# Designing a nanobody against a PqqD family protein

The target is a PqqD family protein from Cryptobacteroides.

Target sequence: MKIRKGLKLRKIGSCHMVVKPGSKADLTDVYTLNGTAAWLWQKASGTDFTPEMMAGWLCDEYDVDRDTAEHDTAAMLEDWKKAGLLQDSAE

Starting nanobody, numbered sequentially along the chain: QVQLVESGGGLVQVGGSLRLSCVVSGSFSDSAIMGWYRQAPGKRREMVADIYSYYLMKYAGSVKGRFTISRDNAKKTSYLQMNNVKPEDTGVYYCRLTDYGDYWGQGTQVTVSS

Predicted structure:
């Protein structure tokens, strides 16, 4: 899976934001992420990643066991999918 | 079976603040999305904010930096903190729960006066 093309992460103060064009012609949507999600976004941006790779990144960088990392990664990626922030790797 | 009850609406001065609450009764999944929408007279109902299950929040660009959505899963409640309100924020505010289906509250009026 990949982060959808054209989405950029910006840090404004302590806030991590992604701006996405809205479903209506003149609207934009703004997403906010916590620090860990923003870090994972940066690691994943421009890559073809799997949930397993992302769980591995968490385990390597943070003091978290594998089962917890897999659970948190699955929950976060489901949110990103529902929000339309992901695209299929095969295209 | 799932019911949503909004509270906290009312009259607020331009530049002021207001906090809306939405209490959800009944059962819903951990993956449910809680949201706030609004409808001004003569306009379509529009998304204001959504809060996802794992620290992802979504905002309409028009409320960026002024409104904050949050949730308290133990109380089955979502909150919309409205700061620095503008006349354009006037309307009926509806809470939404997206789970296996879409559920809506009855709405609470917010009126911004000068």
């Amino acid at each position: 899976m990949k982060i959808r093309k054209g989405l950029k992460l910006r840090k404004i103060g302590s806030c991590h934001m992604v701006v996405k064009p809205g479903s209506k012609a003149d609207l934009t949507d703004v997403y906010t992420l916590n620090g860990t999600a923003a870090w994972l976004w940066q690691k994943a941006s421009g890559t073809d990643f799997t949930p397993e790779m992302m769980a591995g990144w968490l385990c390597d960088e943070y003091d978290v066991d594998r089962d917890t990392a897999e659970h948190d990664t699955a929950a976060m990626l489901e949110d990103w999918k529902k929000a339309g922030l992901l695209q299929d790797s095969a295209e | 079976q799932v019911q949503l009850v909004e509270s906290g609406g009312g009259l607020v001065q331009v530049g002021g603040s207001l906090r809306l609450s939405c209490v959800v009764s009944g059962s819903f999944s951990d993956s449910a999305i809680m949201g706030w929408y609004r409808q001004a007279p003569g306009k379509r109902r529009e998304m204001v904010a959504d809060i996802y299950s794992y620290y992802l929040m979504k905002y309409a660009g028009s409320v960026k930096g002024r409104f904050t959505i949050s949730r308290d899963n133990a109380k089955k409640t979502s909150y919309l903190q409205m700061n620095n309100v503008k006349p354009e924020d006037t309307g009926v505010y509806y809470c939404r729960l997206t789970d296996y289906g879409d559920y809506w509250g009855q709405g609470t009026q917010v009126t911004v006066s000068s």

All structures and binding outcomes here are computed rather than measured.

## The CDR1 and CDR2 loops

Does p.Ser31Tyr + p.Leu56Asn improve the binder's complementarity with the target?

Prediction: No, binding worsens sharply against the template, meaning the best design so far. Binder Ser31 had a backbone hydrogen bond to target Lys82, and Leu56 nestled against target Tyr31, Leu33, Asp79 and Leu85. The candidate cannot be placed reliably, and either substitution could be responsible.

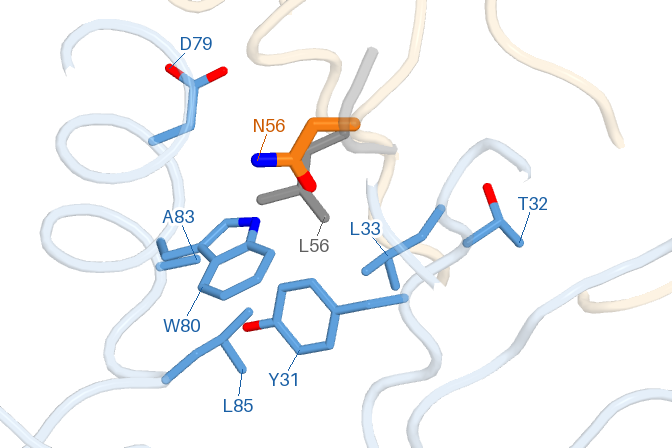
Substitution p.Leu56Asn on the template's pose, old side chain gray and new orange, with target Tyr31, Leu33 and Leu85 in blue. These views use one predicted model apiece and draw its polar contacts as dashes; a bond that most other predictions lack is treated as absent in the text.

Is p.Leu56Lys predicted to improve on the template?

Prediction: No, a large step backward. This substitution alone leaves no dependable binding geometry, probably because it puts a charge where leucine met a mostly hydrophobic patch.

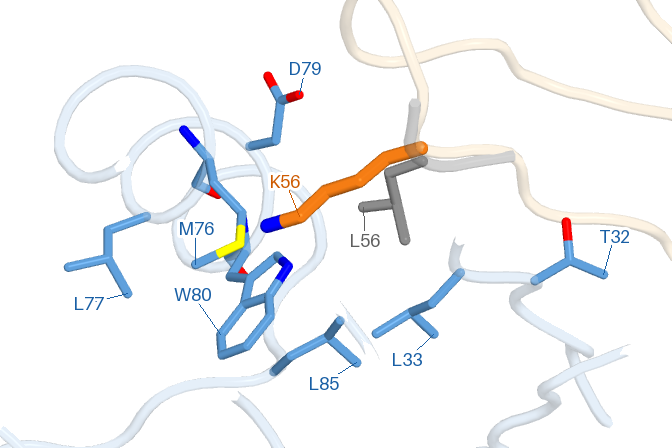
Substitution p.Leu56Lys on the template's pose, near target Leu33, Trp80 and Leu85.

Quick check on p.Tyr52Arg + p.Tyr54Asp: gain, loss, or wash?

Prediction: A heavy loss. Binder Tyr52 lay against target Asp79, Lys82 and Ala83, while Tyr54 covered target Ala75 and Met76 and hydrogen-bonded to Asp72. Removing both rings and bringing aspartate near the target's acids may explain why no convincing complex emerges.

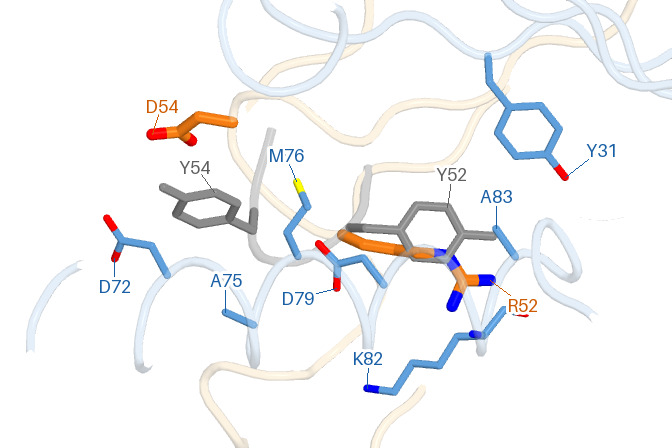
Substitutions p.Tyr52Arg + p.Tyr54Asp on the template's pose, near target Asp72, Asp79 and Lys82.

Would you expect p.Ser53Gly + p.Tyr55Phe to make a better or a worse binder?

Prediction: A much worse binder, with uncertain placement. Binder Ser53 hydrogen-bonded to target Asp79, and Tyr55 rested on target Asn34. Each substitution removes a hydroxyl, and glycine may also loosen the loop.

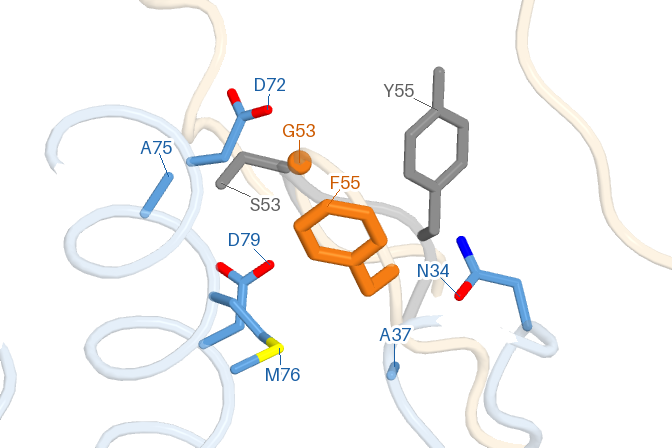
Substitutions p.Ser53Gly + p.Tyr55Phe, with target Asn34 and Asp79.

How might p.Leu56Ile + p.Lys58Thr change modelled binding?

Prediction: It erodes binding severely, leaving no reliable pose. Threonine cannot reproduce binder Lys58's salt bridge to target Asp29. Isoleucine stays hydrophobic, but its different branching may fit Leu56's site poorly.

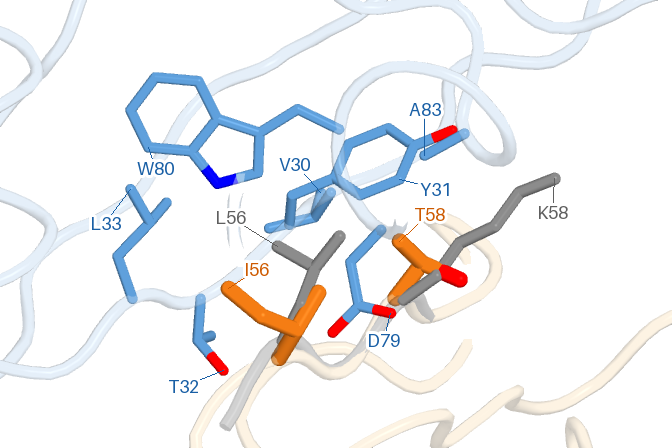
Substitutions p.Leu56Ile + p.Lys58Thr on the template's pose, near target Val30, Tyr31 and Leu33.

Is p.Ser53Arg + p.Tyr54Ile expected to be affinity-enhancing, affinity-reducing, or affinity-neutral?

Prediction: Strongly affinity-reducing. Both original residues hydrogen-bonded to target Asp79, in Tyr54's case through backbone. The candidate finds no clear position, perhaps because arginine crowds serine's small site or isoleucine disturbs the loop.

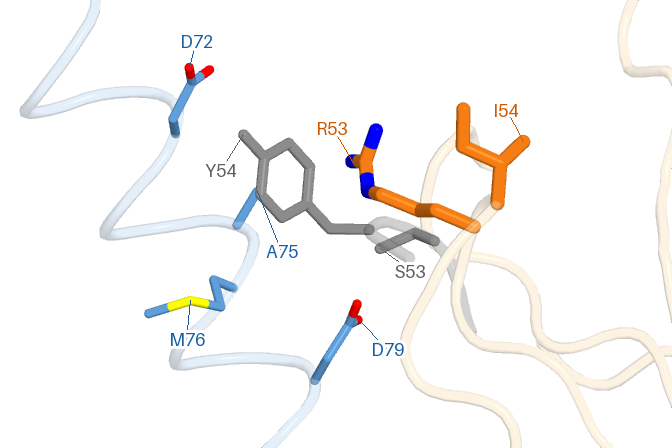
Substitutions p.Ser53Arg + p.Tyr54Ile on the template's pose, near target Asp72, Met76 and Asp79.

Does p.Ile33Ala + p.Tyr52Arg improve the fit at the interface?

Prediction: No, binding worsens greatly. Binder Ile33 and Tyr52 both leaned on target Lys82, and losing that packing plausibly unsettles the complex. Arg52 has now appeared in two poor candidates, though never alone.

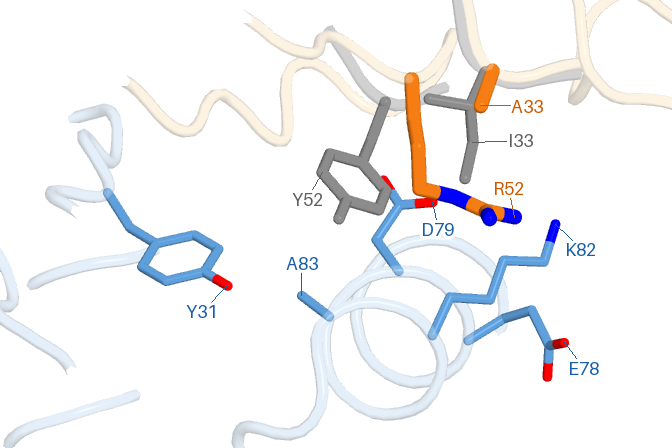
Substitutions p.Ile33Ala + p.Tyr52Arg on the template's pose, near target Asp79, Lys82 and Ala83.

## CDR2 along the target's strand

Is p.Tyr54Pro + p.Lys58Arg predicted to improve on the template?

Prediction: Yes, an improvement, and both substitutions carry forward. Binder Arg58 keeps the salt bridge to target Asp29 and the packing against target Tyr31. Pro54 gives up tyrosine's helix contacts and only grazes target Asn34, while Ser53 loses its backbone bond to target Asp79.

In exchange, binder Tyr55 gains a backbone-to-backbone hydrogen bond with target Asn34 and settles against target Ala37 and Met76. Proline restricts the backbone and may reshape the loop, although neither substitution can be credited separately.

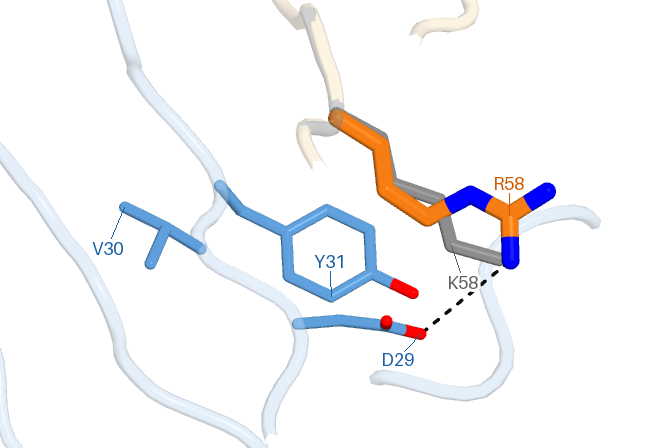
Substitution p.Lys58Arg, with target Asp29, Val30 and Tyr31.

Is p.Tyr55Asp + p.Arg58Met a gain, a loss, or a wash?

Prediction: A large loss, with no trustworthy pose. Aspartate replaces the ring lying against target Ala37 and Met76, and uncharged methionine cannot form the salt bridge to target Asp29. Either might be enough.

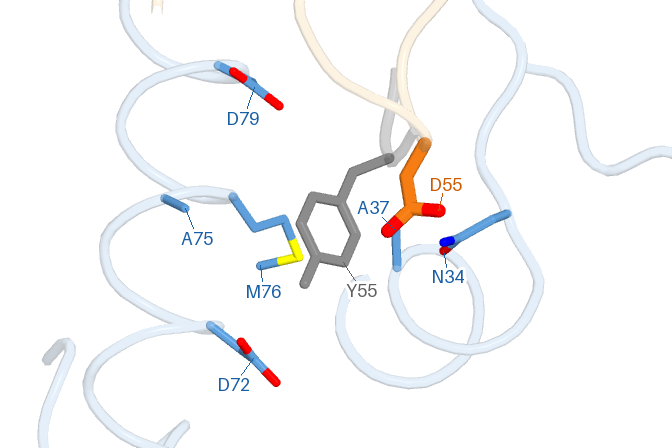
Substitution p.Tyr55Asp on the template's pose, near target Ala37, Asp72 and Met76.

Would you expect p.Arg58Tyr to make a better or a worse binder?

Prediction: A far worse binder, which no longer docks convincingly. Tyrosine offers packing surface but no positive charge, suggesting that arginine's pairing with target Asp29 matters.

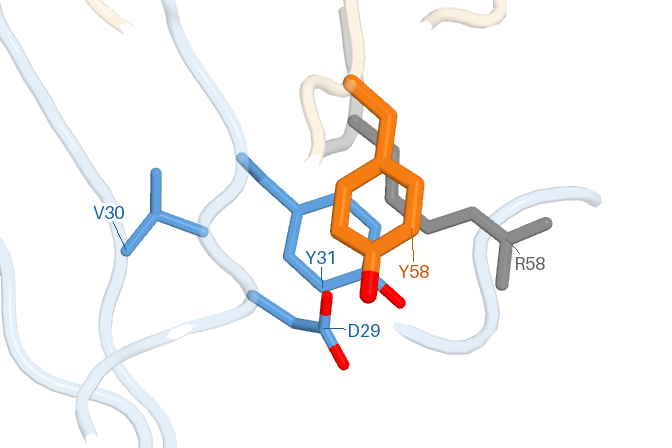
Substitution p.Arg58Tyr, with target Asp29, Val30 and Tyr31.

What does p.Met57Ser do to modelled binding?

Prediction: It boosts binding, and Ser57 joins the template. Its main chain still hydrogen-bonds to that of target Thr32, an interaction that needs no long side chain. Binder framework residue Lys64 gains contact with target Met17, but the contacts do not show why serine helps.

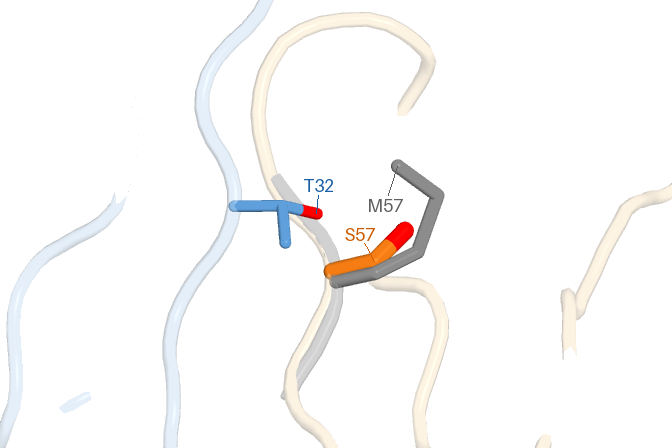
Substitution p.Met57Ser, with target Thr32.

Is p.Pro54Thr + p.Leu56Gln expected to enhance affinity, reduce it, or leave it alone?

Prediction: It reduces affinity greatly, and the pose becomes uncertain. In this template, binder Pro54 has a backbone hydrogen bond to target Asn34. Threonine could relax the loop, while polar glutamine probably suits Leu56's hydrophobic site poorly.

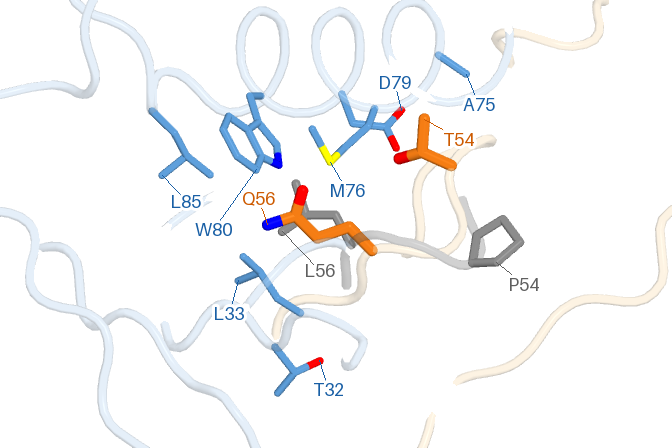
Substitutions p.Pro54Thr + p.Leu56Gln on the template's pose, near target Leu33, Met76 and Leu85.

## CDR2, CDR3 and the target's helical surface

Does p.Pro54Lys + p.Thr98Trp improve complementarity with the target?

Prediction: Yes, binding improves, and both substitutions enter the template. Binder Lys54 retains the backbone bond to target Asn34, so proline is not required there. Neither threonine nor tryptophan at CDR3 position 98 touches the target steadily, but neighbouring Asp99 gains packing and a salt bridge with target Lys82. Tryptophan may reposition CDR3, though its effect is not isolated.

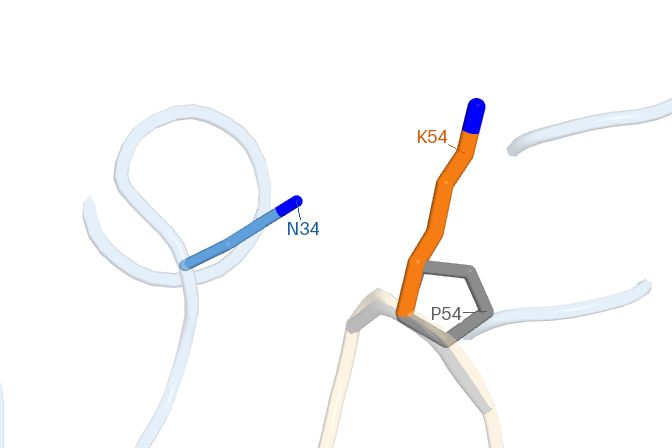
Substitution p.Pro54Lys, with target Asn34.

Is p.Tyr55Lys + p.Asp99Tyr predicted to surpass the template?

Prediction: No, a major step backward, without a credible pose. Binder Tyr55 by now lies against target Ala37, Asp72 and Met76 and hydrogen-bonds to Asp72. The candidate removes both this ring and the negative charge that paired with target Lys82.

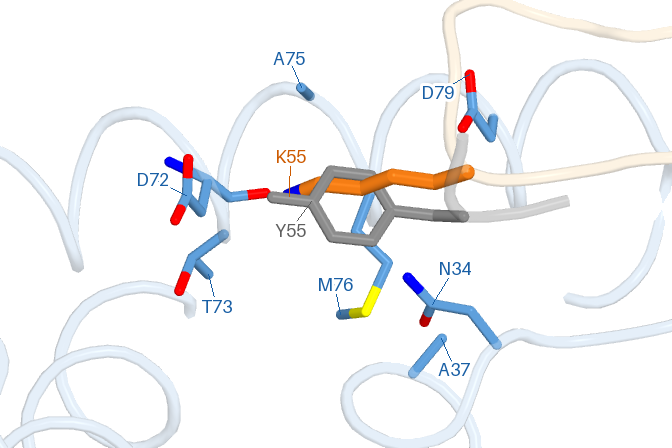
Substitution p.Tyr55Lys on the template's pose, near target Ala37, Asp72 and Met76.

And p.Tyr55Gly alone: gain, loss, or wash?

Prediction: A steep loss. Glycine could in principle keep the backbone bond to target Asn34, yet the candidate has no settled placement. Tyrosine's side-chain contacts, or its more restrained backbone, therefore seem important.

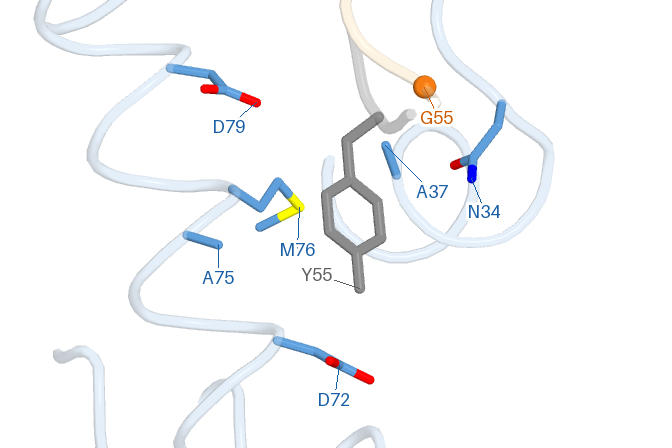
Substitution p.Tyr55Gly on the template's pose, near target Asn34, Ala37 and Met76.

## Around target Asp29, Val30 and Lys82

Would you expect p.Ile33Leu + p.Tyr59Phe to give a better or a worse binder?

Prediction: A much worse binder. Binder Ile33 touched target Lys82, while Tyr59 paired backbones with target Val30 and rested on Thr32. These contacts do not readily explain why such conservative substitutions leave no reliable complex.

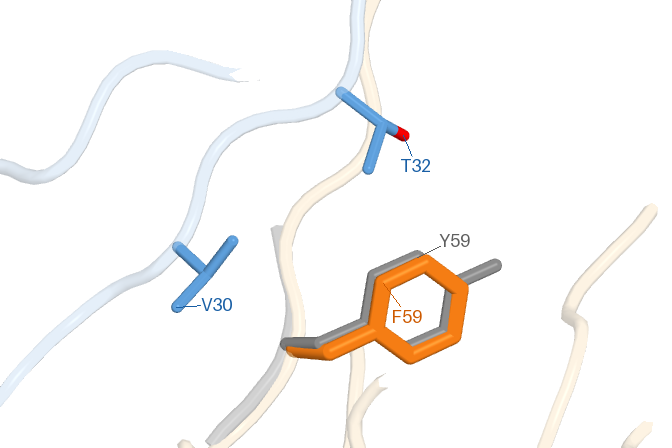
Substitution p.Tyr59Phe on the template's pose, near target Val30 and Thr32.

How does p.Lys54Glu + p.Arg58Lys change computed binding?

Prediction: It erodes binding. Both positions keep their contacts, Glu54 with target Asn34 and Lys58 with target Asp29 and Tyr31, but binder Asp99 loses its packing and salt bridge with target Lys82. That indirect loss may contribute, as may the charge reversal near an acidic helix.

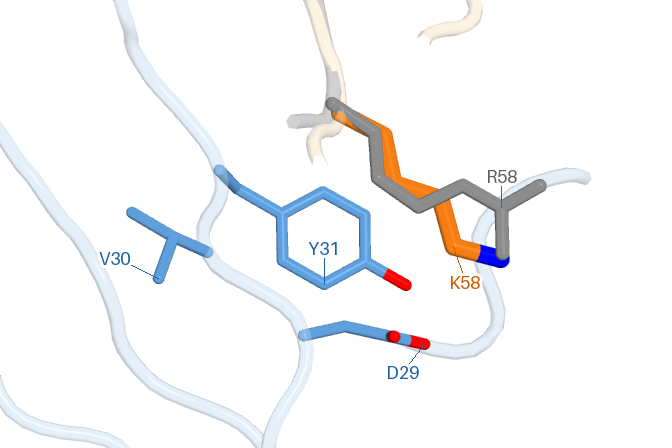
Substitution p.Arg58Lys, with target Asp29, Val30 and Tyr31.

How would you categorise the predicted effect of p.Arg58Leu: affinity-enhancing, affinity-reducing, or affinity-neutral?

Prediction: Strongly affinity-reducing, with no dependable pose. Leucine might still pack against target Tyr31 but cannot pair with the charge of target Asp29. Every candidate with an uncharged residue here fares badly.

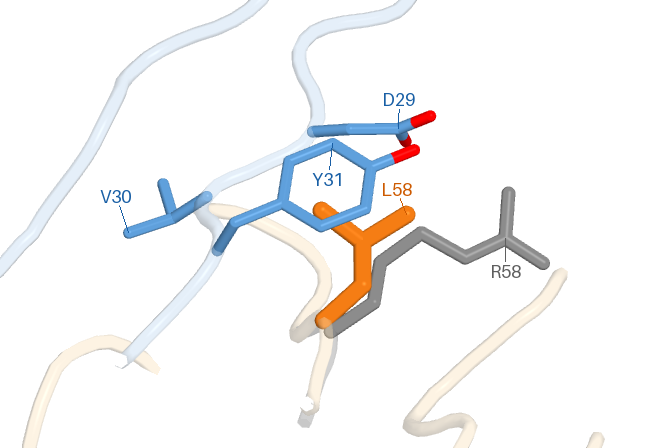
Substitution p.Arg58Leu on the template's pose, near target Asp29 and Tyr31.

## The whole interface

The best design carries p.Tyr54Lys + p.Met57Ser + p.Lys58Arg + p.Thr98Trp. It is predicted to bind far better than the starting nanobody, with a confidently modelled interface.

Final sequence: QVQLVESGGGLVQVGGSLRLSCVVSGSFSDSAIMGWYRQAPGKRREMVADIYSKYLSRYAGSVKGRFTISRDNAKKTSYLQMNNVKPEDTGVYYCRLWDYGDYWGQGTQVTVSS

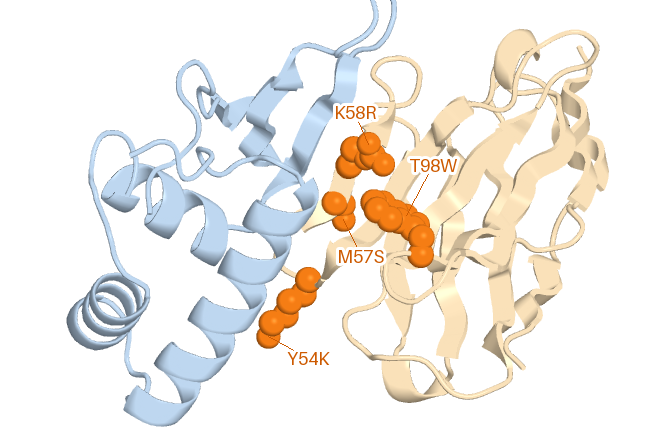
The final complex, target pale blue and binder pale orange, with side chains that differ from the start as orange spheres.

The predictions favor an interface carried by binder CDR2. Single substitutions point to tyrosine at 55 against target Ala37, Asp72 and Met76, leucine at 56 against target Tyr31, Leu33 and Leu85, and a positive side chain at 58 opposite target Asp29. Binder positions 57 and 59 pair with the target's strand through their backbones, with serine preferred over methionine at 57.

Paired substitutions give weaker support for keeping binder Ile33, Tyr52, Ser53 and Tyr59, and for an acidic residue at 99 facing target Lys82. Position 54 accommodates residues as different as proline and lysine. The predictions argue against polar or charged residues at 56, losing the ring at 55, and removing the positive charge at 58.